# Designing a minibinder against an Amphibacillus RimJ/RimL N-acetyltransferase

This site on a RimJ/RimL-family protein N-acetyltransferase from Amphibacillus posed a mixed chemical problem. Aromatic rings lay among charged side chains and exposed backbone, so a binder had to cover greasy surface without stranding polar groups. All structures and binding effects here were computed, not measured.

Target sequence: MIKLEYFNESDFPQFIKWCEQMTEAELFQWAGSELVHPIHYEKLKAYIEGANSAYSERYIYRVVDLKLNKVIGHLQLAAVNHSQSNARISRVLIADKSLRGKGYGQQIILRACRIIFDQFGLHRASLGVFDFNVSAVKCYEKIGFKQEGLLREARKVGDVYWNLYEMGMLEHEWMSIKSSWEDTVK

Starting binder, 65 residues: MKFKFNLDNGDNLNDISEALKEIFGLTEEEVFKLFKEFRRKYKSKEEYRKFIKMLKELLKEALRR

A model of the two together, with the target as the first chain:
Amino acid sequence: MIKLEYFNESDFPQFIKWCEQMTEAELFQWAGSELVHPIHYEKLKAYIEGANSAYSERYIYRVVDLKLNKVIGHLQLAAVNHSQSNARISRVLIADKSLRGKGYGQQIILRACRIIFDQFGLHRASLGVFDFNVSAVKCYEKIGFKQEGLLREARKVGDVYWNLYEMGMLEHEWMSIKSSWEDTVK
Amino acid sequence: MKFKFNLDNGDNLNDISEALKEIFGLTEEEVFKLFKEFRRKYKSKEEYRKFIKMLKELLKEALRR
């Protein structure tokens, strides 16, 4: 079971340590072009600037494992567009590779949906996932996200180009399925 | 129950949510419904932020009893 808490300066040392253990490609896979090596305090201060106010366009979270009382990951609700009633789930990270494949990614996305749809009352949630991340694609489809397109070669990473699936969910779709996930997000 | 919130920590919706649960015994679902209602009622950024600030101050006062 997890909780989302706002990411702040006290998280920077651990976050920097996580990023330092990643190659440029590994970092880009979840962080995109916003956070690139080197990751240091001033870059992270700029990253969190203007986030997490009550009516922000960006919300940045640390992921806390409630059983271990330990920060295990990261998440951003990006491009929160209040007037167009949509938001993007991005920068999903489970830092400890030994914790992957254990349902944490699903819990993160479900809690993000609760914030977007049940707290903010927005109409639409979206996310991008690289086509080679088959497990994440399957996870998001199982939650109820629908594939809306494949952006061919949309991201340059080193000397190669990656394909990005765009996936989305509407508020009424969330409302029809959220009770089935109640036990999972407890 | 121990308080897992700090109302002096900016205009933090998570801390306000925990305070509402502790002070008024609301479920997380009820708190989310309230915030959804607040977003509907106070549609401009300025109005919503002003309301959230006022709500935070009222909760602080309730805790001082």

The binder met the target through a loop and three helices. Each design was compared with the reference, meaning the best design so far, initially the starting binder. Substitutions always refer to the binder.

## Lysine 36 to asparagine, arginine 39 to serine

Predicted affinity fell. In helix 2, Lys36 had formed a salt bridge with target Glu171, while Arg39 had hydrogen-bonded to target His82 and rested against Phe120. The shorter replacements may have lacked the reach, though no reliable pose emerged to show this.

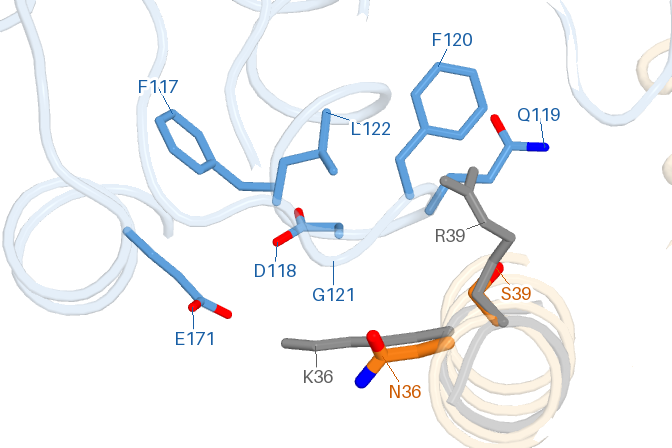
Asn36 and Ser39 (orange) overlaid on the earlier pose, with old side chains gray and target residues, including Phe120 and Glu171, blue. The close-ups each come from a single predicted structure, whose polar contacts are dashed; the description keeps to bonds found in a majority of the models.

## Asparagine 14 to glutamine, lysine 36 to arginine

Predicted affinity rose sharply, making this the reference. In helix 1, the longer Gln14 kept contact with target Tyr6, hydrogen-bonded to its backbone and reached Glu5. Arg36 retained the Glu171 salt bridge and added packing against target Asp118. Either could have contributed.

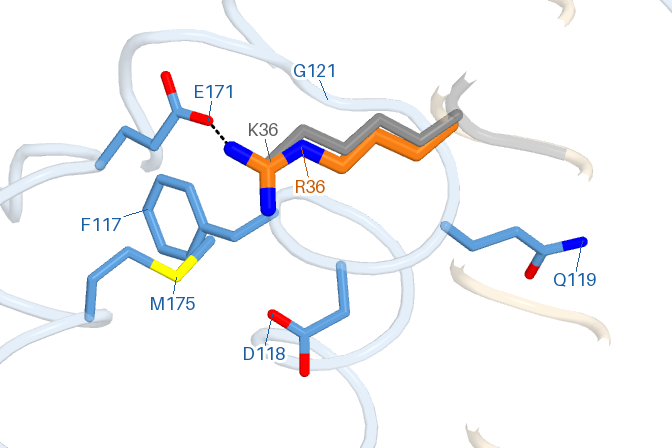
Lysine 36 to arginine, near target Asp118 and Glu171.

## Aspartate 11 to glutamate, lysine 43 to asparagine

This pair lowered predicted affinity. Loop residue 11 kept its backbone hydrogen bond with target Ala54, but Asn43, in another loop, only grazed target Tyr55, where Lys43 had made a backbone hydrogen bond. Losing that bond may have mattered.

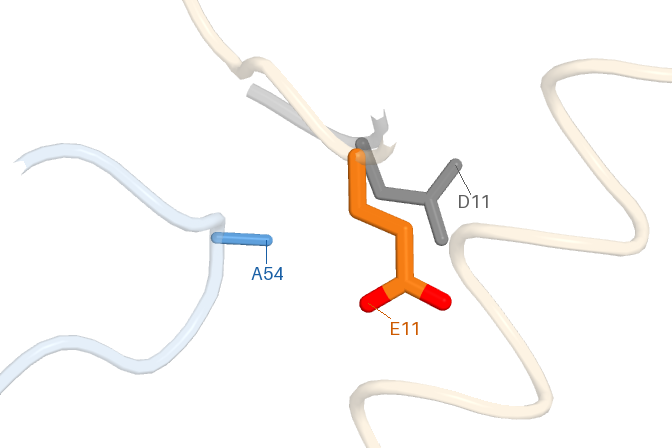
Aspartate 11 to glutamate, beside target Ala54.

## Arginine 36 to lysine

Alone, this reversal cut predicted affinity steeply and left no dependable pose. Both residues are positive, so arginine's broader guanidinium group, near target Asp118 and Glu171, apparently mattered in this particular background.

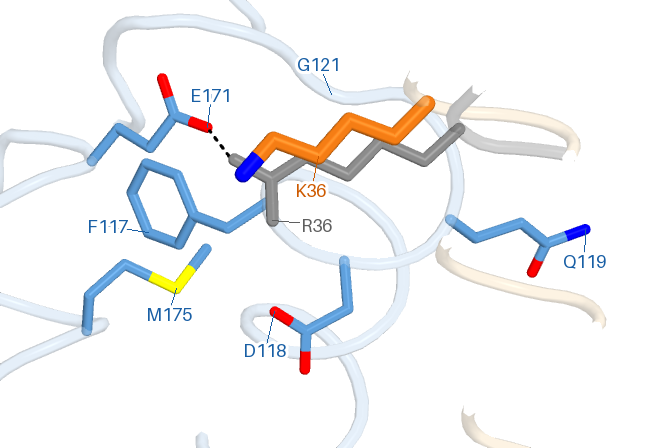
Arginine 36 to lysine, near target Asp118, Gln119 and Glu171.

## Leucine 13 to proline, glutamate 18 to glutamine

Predicted affinity dropped heavily, and the binder could not be placed with confidence. Leu13 had leaned on target Ala54, whereas Glu18 had only brushed target Lys3. Proline may have distorted helix 1, but the charge removal was not tested separately.

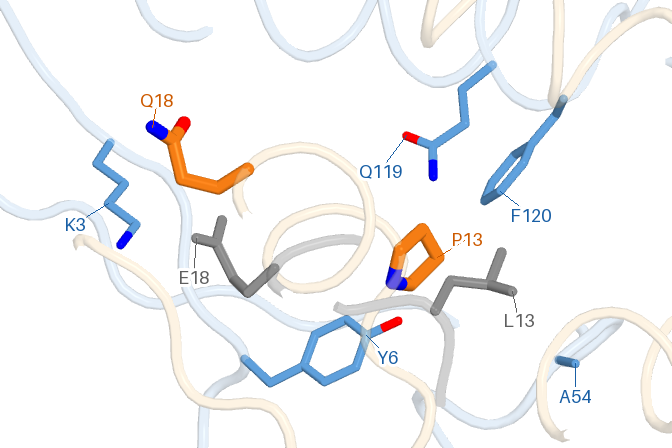
Leucine 13 to proline and glutamate 18 to glutamine, near target Ala54 and Lys3.

## Glutamine 14 to glutamate, arginine 36 to lysine

A large fall in predicted affinity followed, without a trustworthy pose. Glu14 would have brought negative charge near target Glu5, but Lys36 alone had already caused a large fall, so glutamate's effect remained unknown.

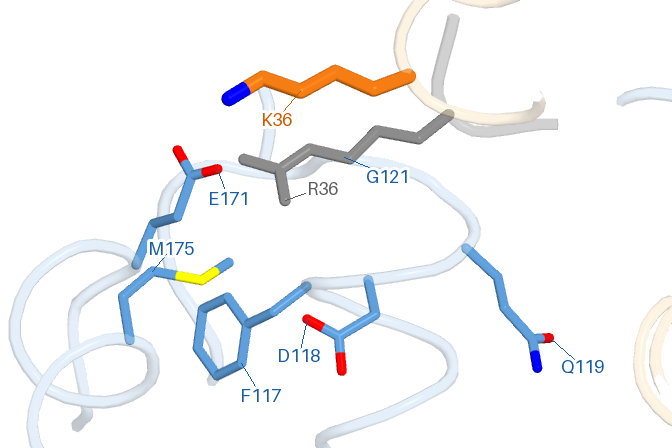
Arginine 36 to lysine, with target Asp118, Gly121 and Glu171.

## Arginine 49 to glutamate, alanine 62 to lysine

Predicted affinity rose, and both helix 3 substitutions were kept. Glu49 settled against target Tyr55, which Arg49 had scarcely reached, while position 62 stayed off the interface. Binder Arg39 also gained a hydrogen bond to target Tyr59, so the benefit may have been partly indirect.

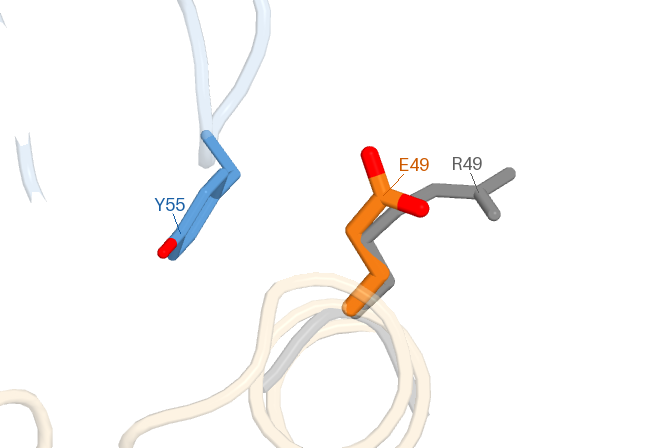
Arginine 49 to glutamate, beside target Tyr55.

## Aspartate 11 to leucine, arginine 36 to lysine, phenylalanine 38 to glycine

Together these raised predicted affinity and became the reference. Leu11 kept the backbone bond to target Ala54, and position 38 had no lasting target contact before or after. Arg36 had by now shifted close to the positive target Lys178, and Lys36 traded that likely repulsion for the Glu171 salt bridge. The preference at 36 thus seemed to depend on context, although no substitution could be credited individually.

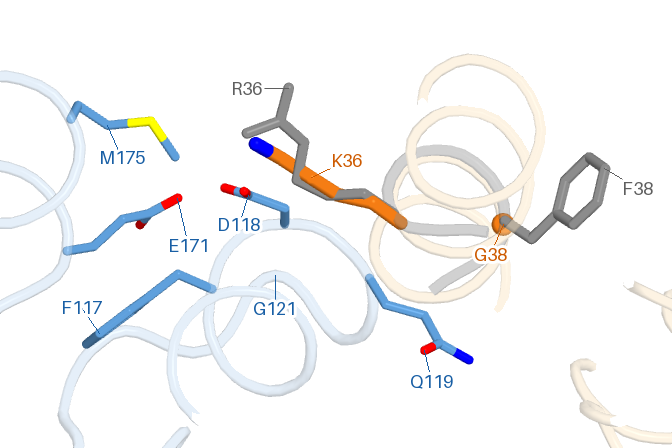
Arginine 36 to lysine and phenylalanine 38 to glycine, with target Asp118 and Glu171.

## Leucine 11 to valine, phenylalanine 32 to asparagine, lysine 45 to leucine

Predicted affinity fell far, with no credible pose. Phe32 in helix 2 had lain across target Arg114, Asp118 and Gln119, a surface that a small amide would probably cover poorly. Disturbing Leu11's bond to target Ala54, or the contact of helix 3's Lys45 with target Tyr55, could also have hurt.

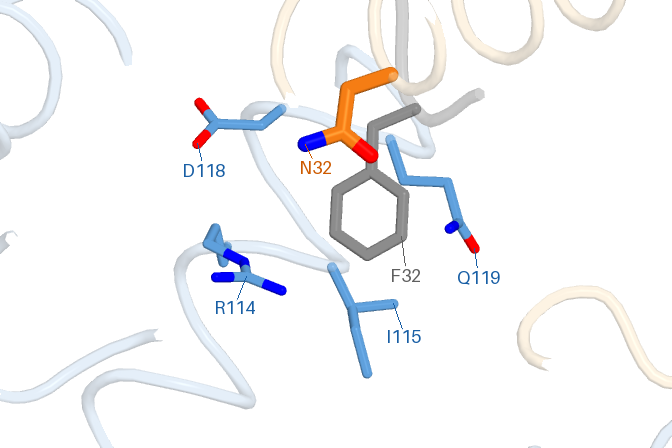
Phenylalanine 32 to asparagine, near target Arg114, Asp118 and Gln119.

## Leucine 13 to tyrosine, lysine 36 to asparagine, arginine 39 to histidine

The result was a fall in predicted affinity. Tyr13 reached beyond target Ala54 to Tyr59, Gln119 and Phe120. Asn36 hydrogen-bonded to the target backbone at Phe117 and Asp118 but lost the salt bridge, and His39 exchanged arginine's hydrogen bonds for ring packing. The added contacts apparently did not repay those losses.

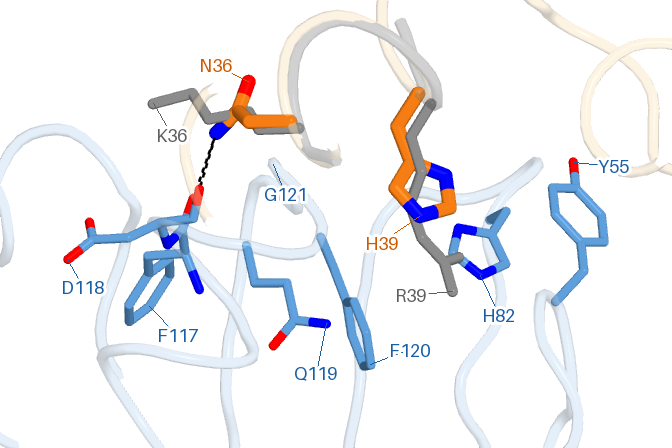
Lysine 36 to asparagine and arginine 39 to histidine, near target Asp118, His82 and Phe120.

## Leucine 11 to tyrosine, leucine 13 to arginine

Predicted affinity sank markedly, leaving the pose uncertain. Both leucines had met target Ala54, Leu11 through its backbone. Extra bulk or a partly buried charge may have disrupted that fit.

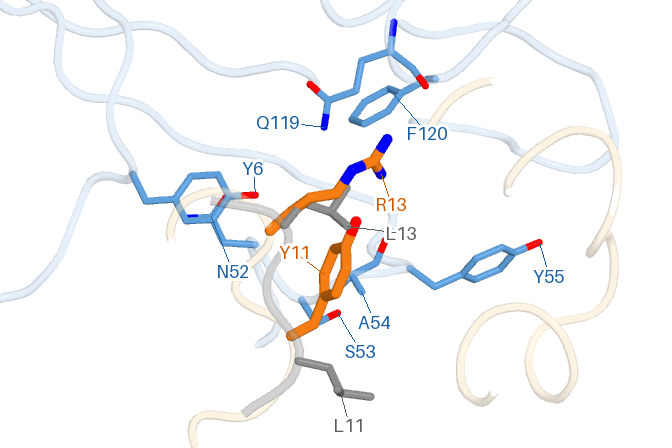
Tyr11 and Arg13 overlaid on the earlier pose, near target Tyr6, Ala54 and Phe120.

## Phenylalanine 32 to arginine, lysine 45 to methionine

Here predicted affinity fell steeply, and no convincing pose was found. Arg32 would have replaced a flat, nonpolar ring with a positive charge beside target Arg114. As before, Lys45 changed too, so Phe32's importance remained an inference.

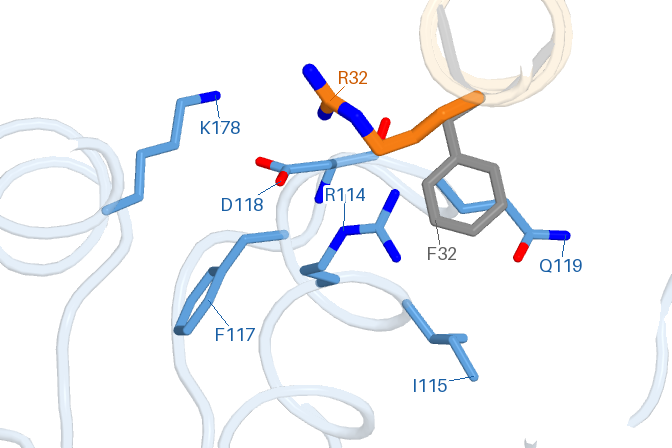
Phenylalanine 32 to arginine, overlaid on the earlier pose near target Arg114 and Asp118.

## Arginine 39 to phenylalanine

Predicted affinity rose, and Phe39 joined the reference. Arginine had hydrogen-bonded to target Ala54, Tyr59 and His82. Phenylalanine gave up those bonds and nestled against target Tyr55, His82 and Phe120, suggesting that this aromatic cluster suited a nonpolar ring. His39 had touched the same residues, but it was more polar and came with other substitutions.

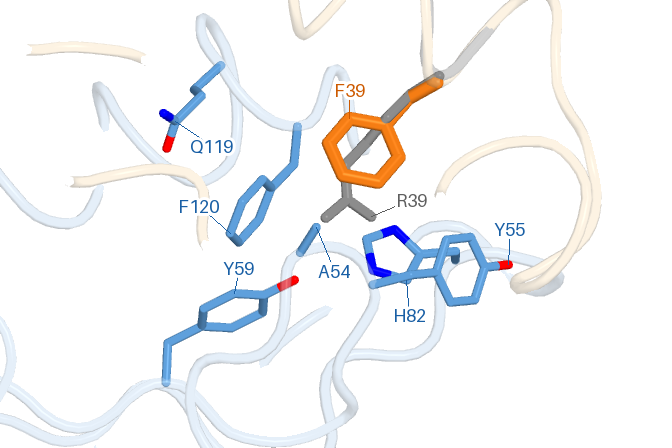
Arginine 39 to phenylalanine, among target Tyr55, His82 and Phe120.

## Tyrosine 48 to asparagine

This substitution reduced predicted affinity. From helix 3, Tyr48 had covered target Ala54 and Tyr55, whereas Asn48 reached only Tyr55. Despite gains elsewhere, Leu11's bond to Ala54 and Phe39's contact with Tyr55 also vanished, suggesting that the ring braced the surrounding interface.

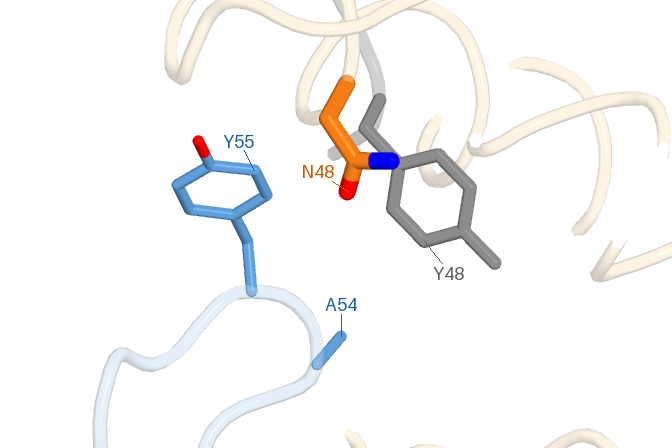
Tyrosine 48 to asparagine, beside target Ala54 and Tyr55.

## Leucine 13 to isoleucine, lysine 43 to leucine, glutamate 49 to aspartate

Predicted affinity fell substantially, with no reliable pose. Binder residues 43 and 49 had only skimmed the target loop around Tyr55. Isoleucine's branching near the backbone might have spoiled the fit against target Ala54, but the contacts did not explain so large a loss.

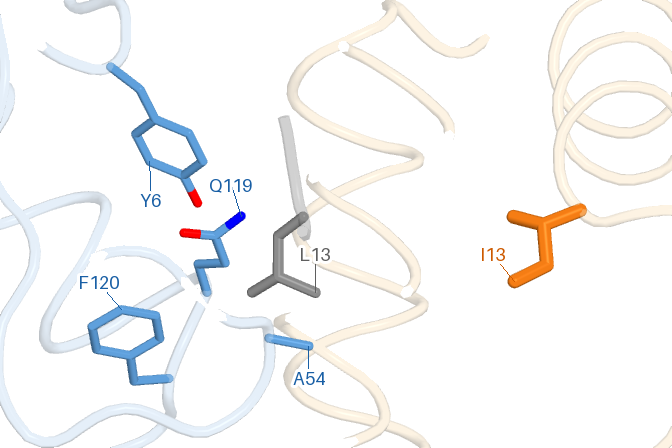
Leucine 13 to isoleucine, overlaid on the earlier pose near target Ala54 and Phe120.

## What this target wanted from a binder

The best design was the one that introduced Phe39. It carried Leu11, Gln14, Gly38, Phe39, Glu49 and Lys62, and had a confidently modelled interface and far higher predicted affinity than the start.

Final sequence: MKFKFNLDNGLNLQDISEALKEIFGLTEEEVFKLFKEGFRKYKSKEEYEKFIKMLKELLKEKLRR

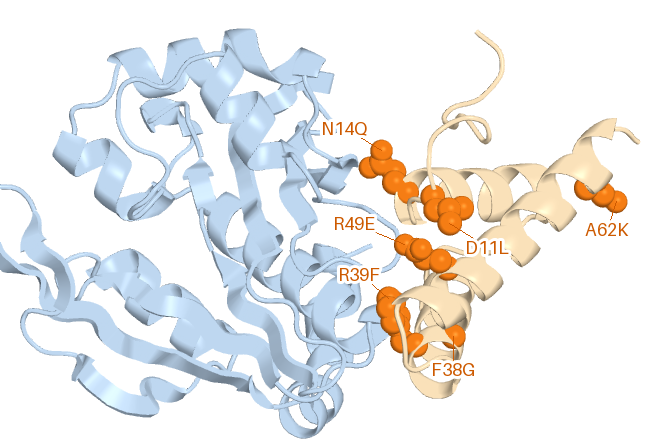
The final complex, with the target pale blue, the binder pale orange and substituted side chains as orange spheres.

The predictions favored aromatic binder residues: Phe39 against target Tyr55, His82 and Phe120, Tyr48 over Ala54 and Tyr55, and probably Phe32 across Arg114, Ile115, Asp118 and Gln119. Around these, binder Leu11 and Gln14 hydrogen-bonded to the target backbone at Ala54 and Tyr6, while Glu28 paired with target Arg111 and Arg114. Position 36 suited a long, positive side chain, with lysine or arginine preferred according to context.

The predictions argued against shrinking Tyr48 to asparagine. They also disfavored short polar residues at 36, polar replacements for Phe32 and replacing Leu13, although those substitutions were only tested in combinations.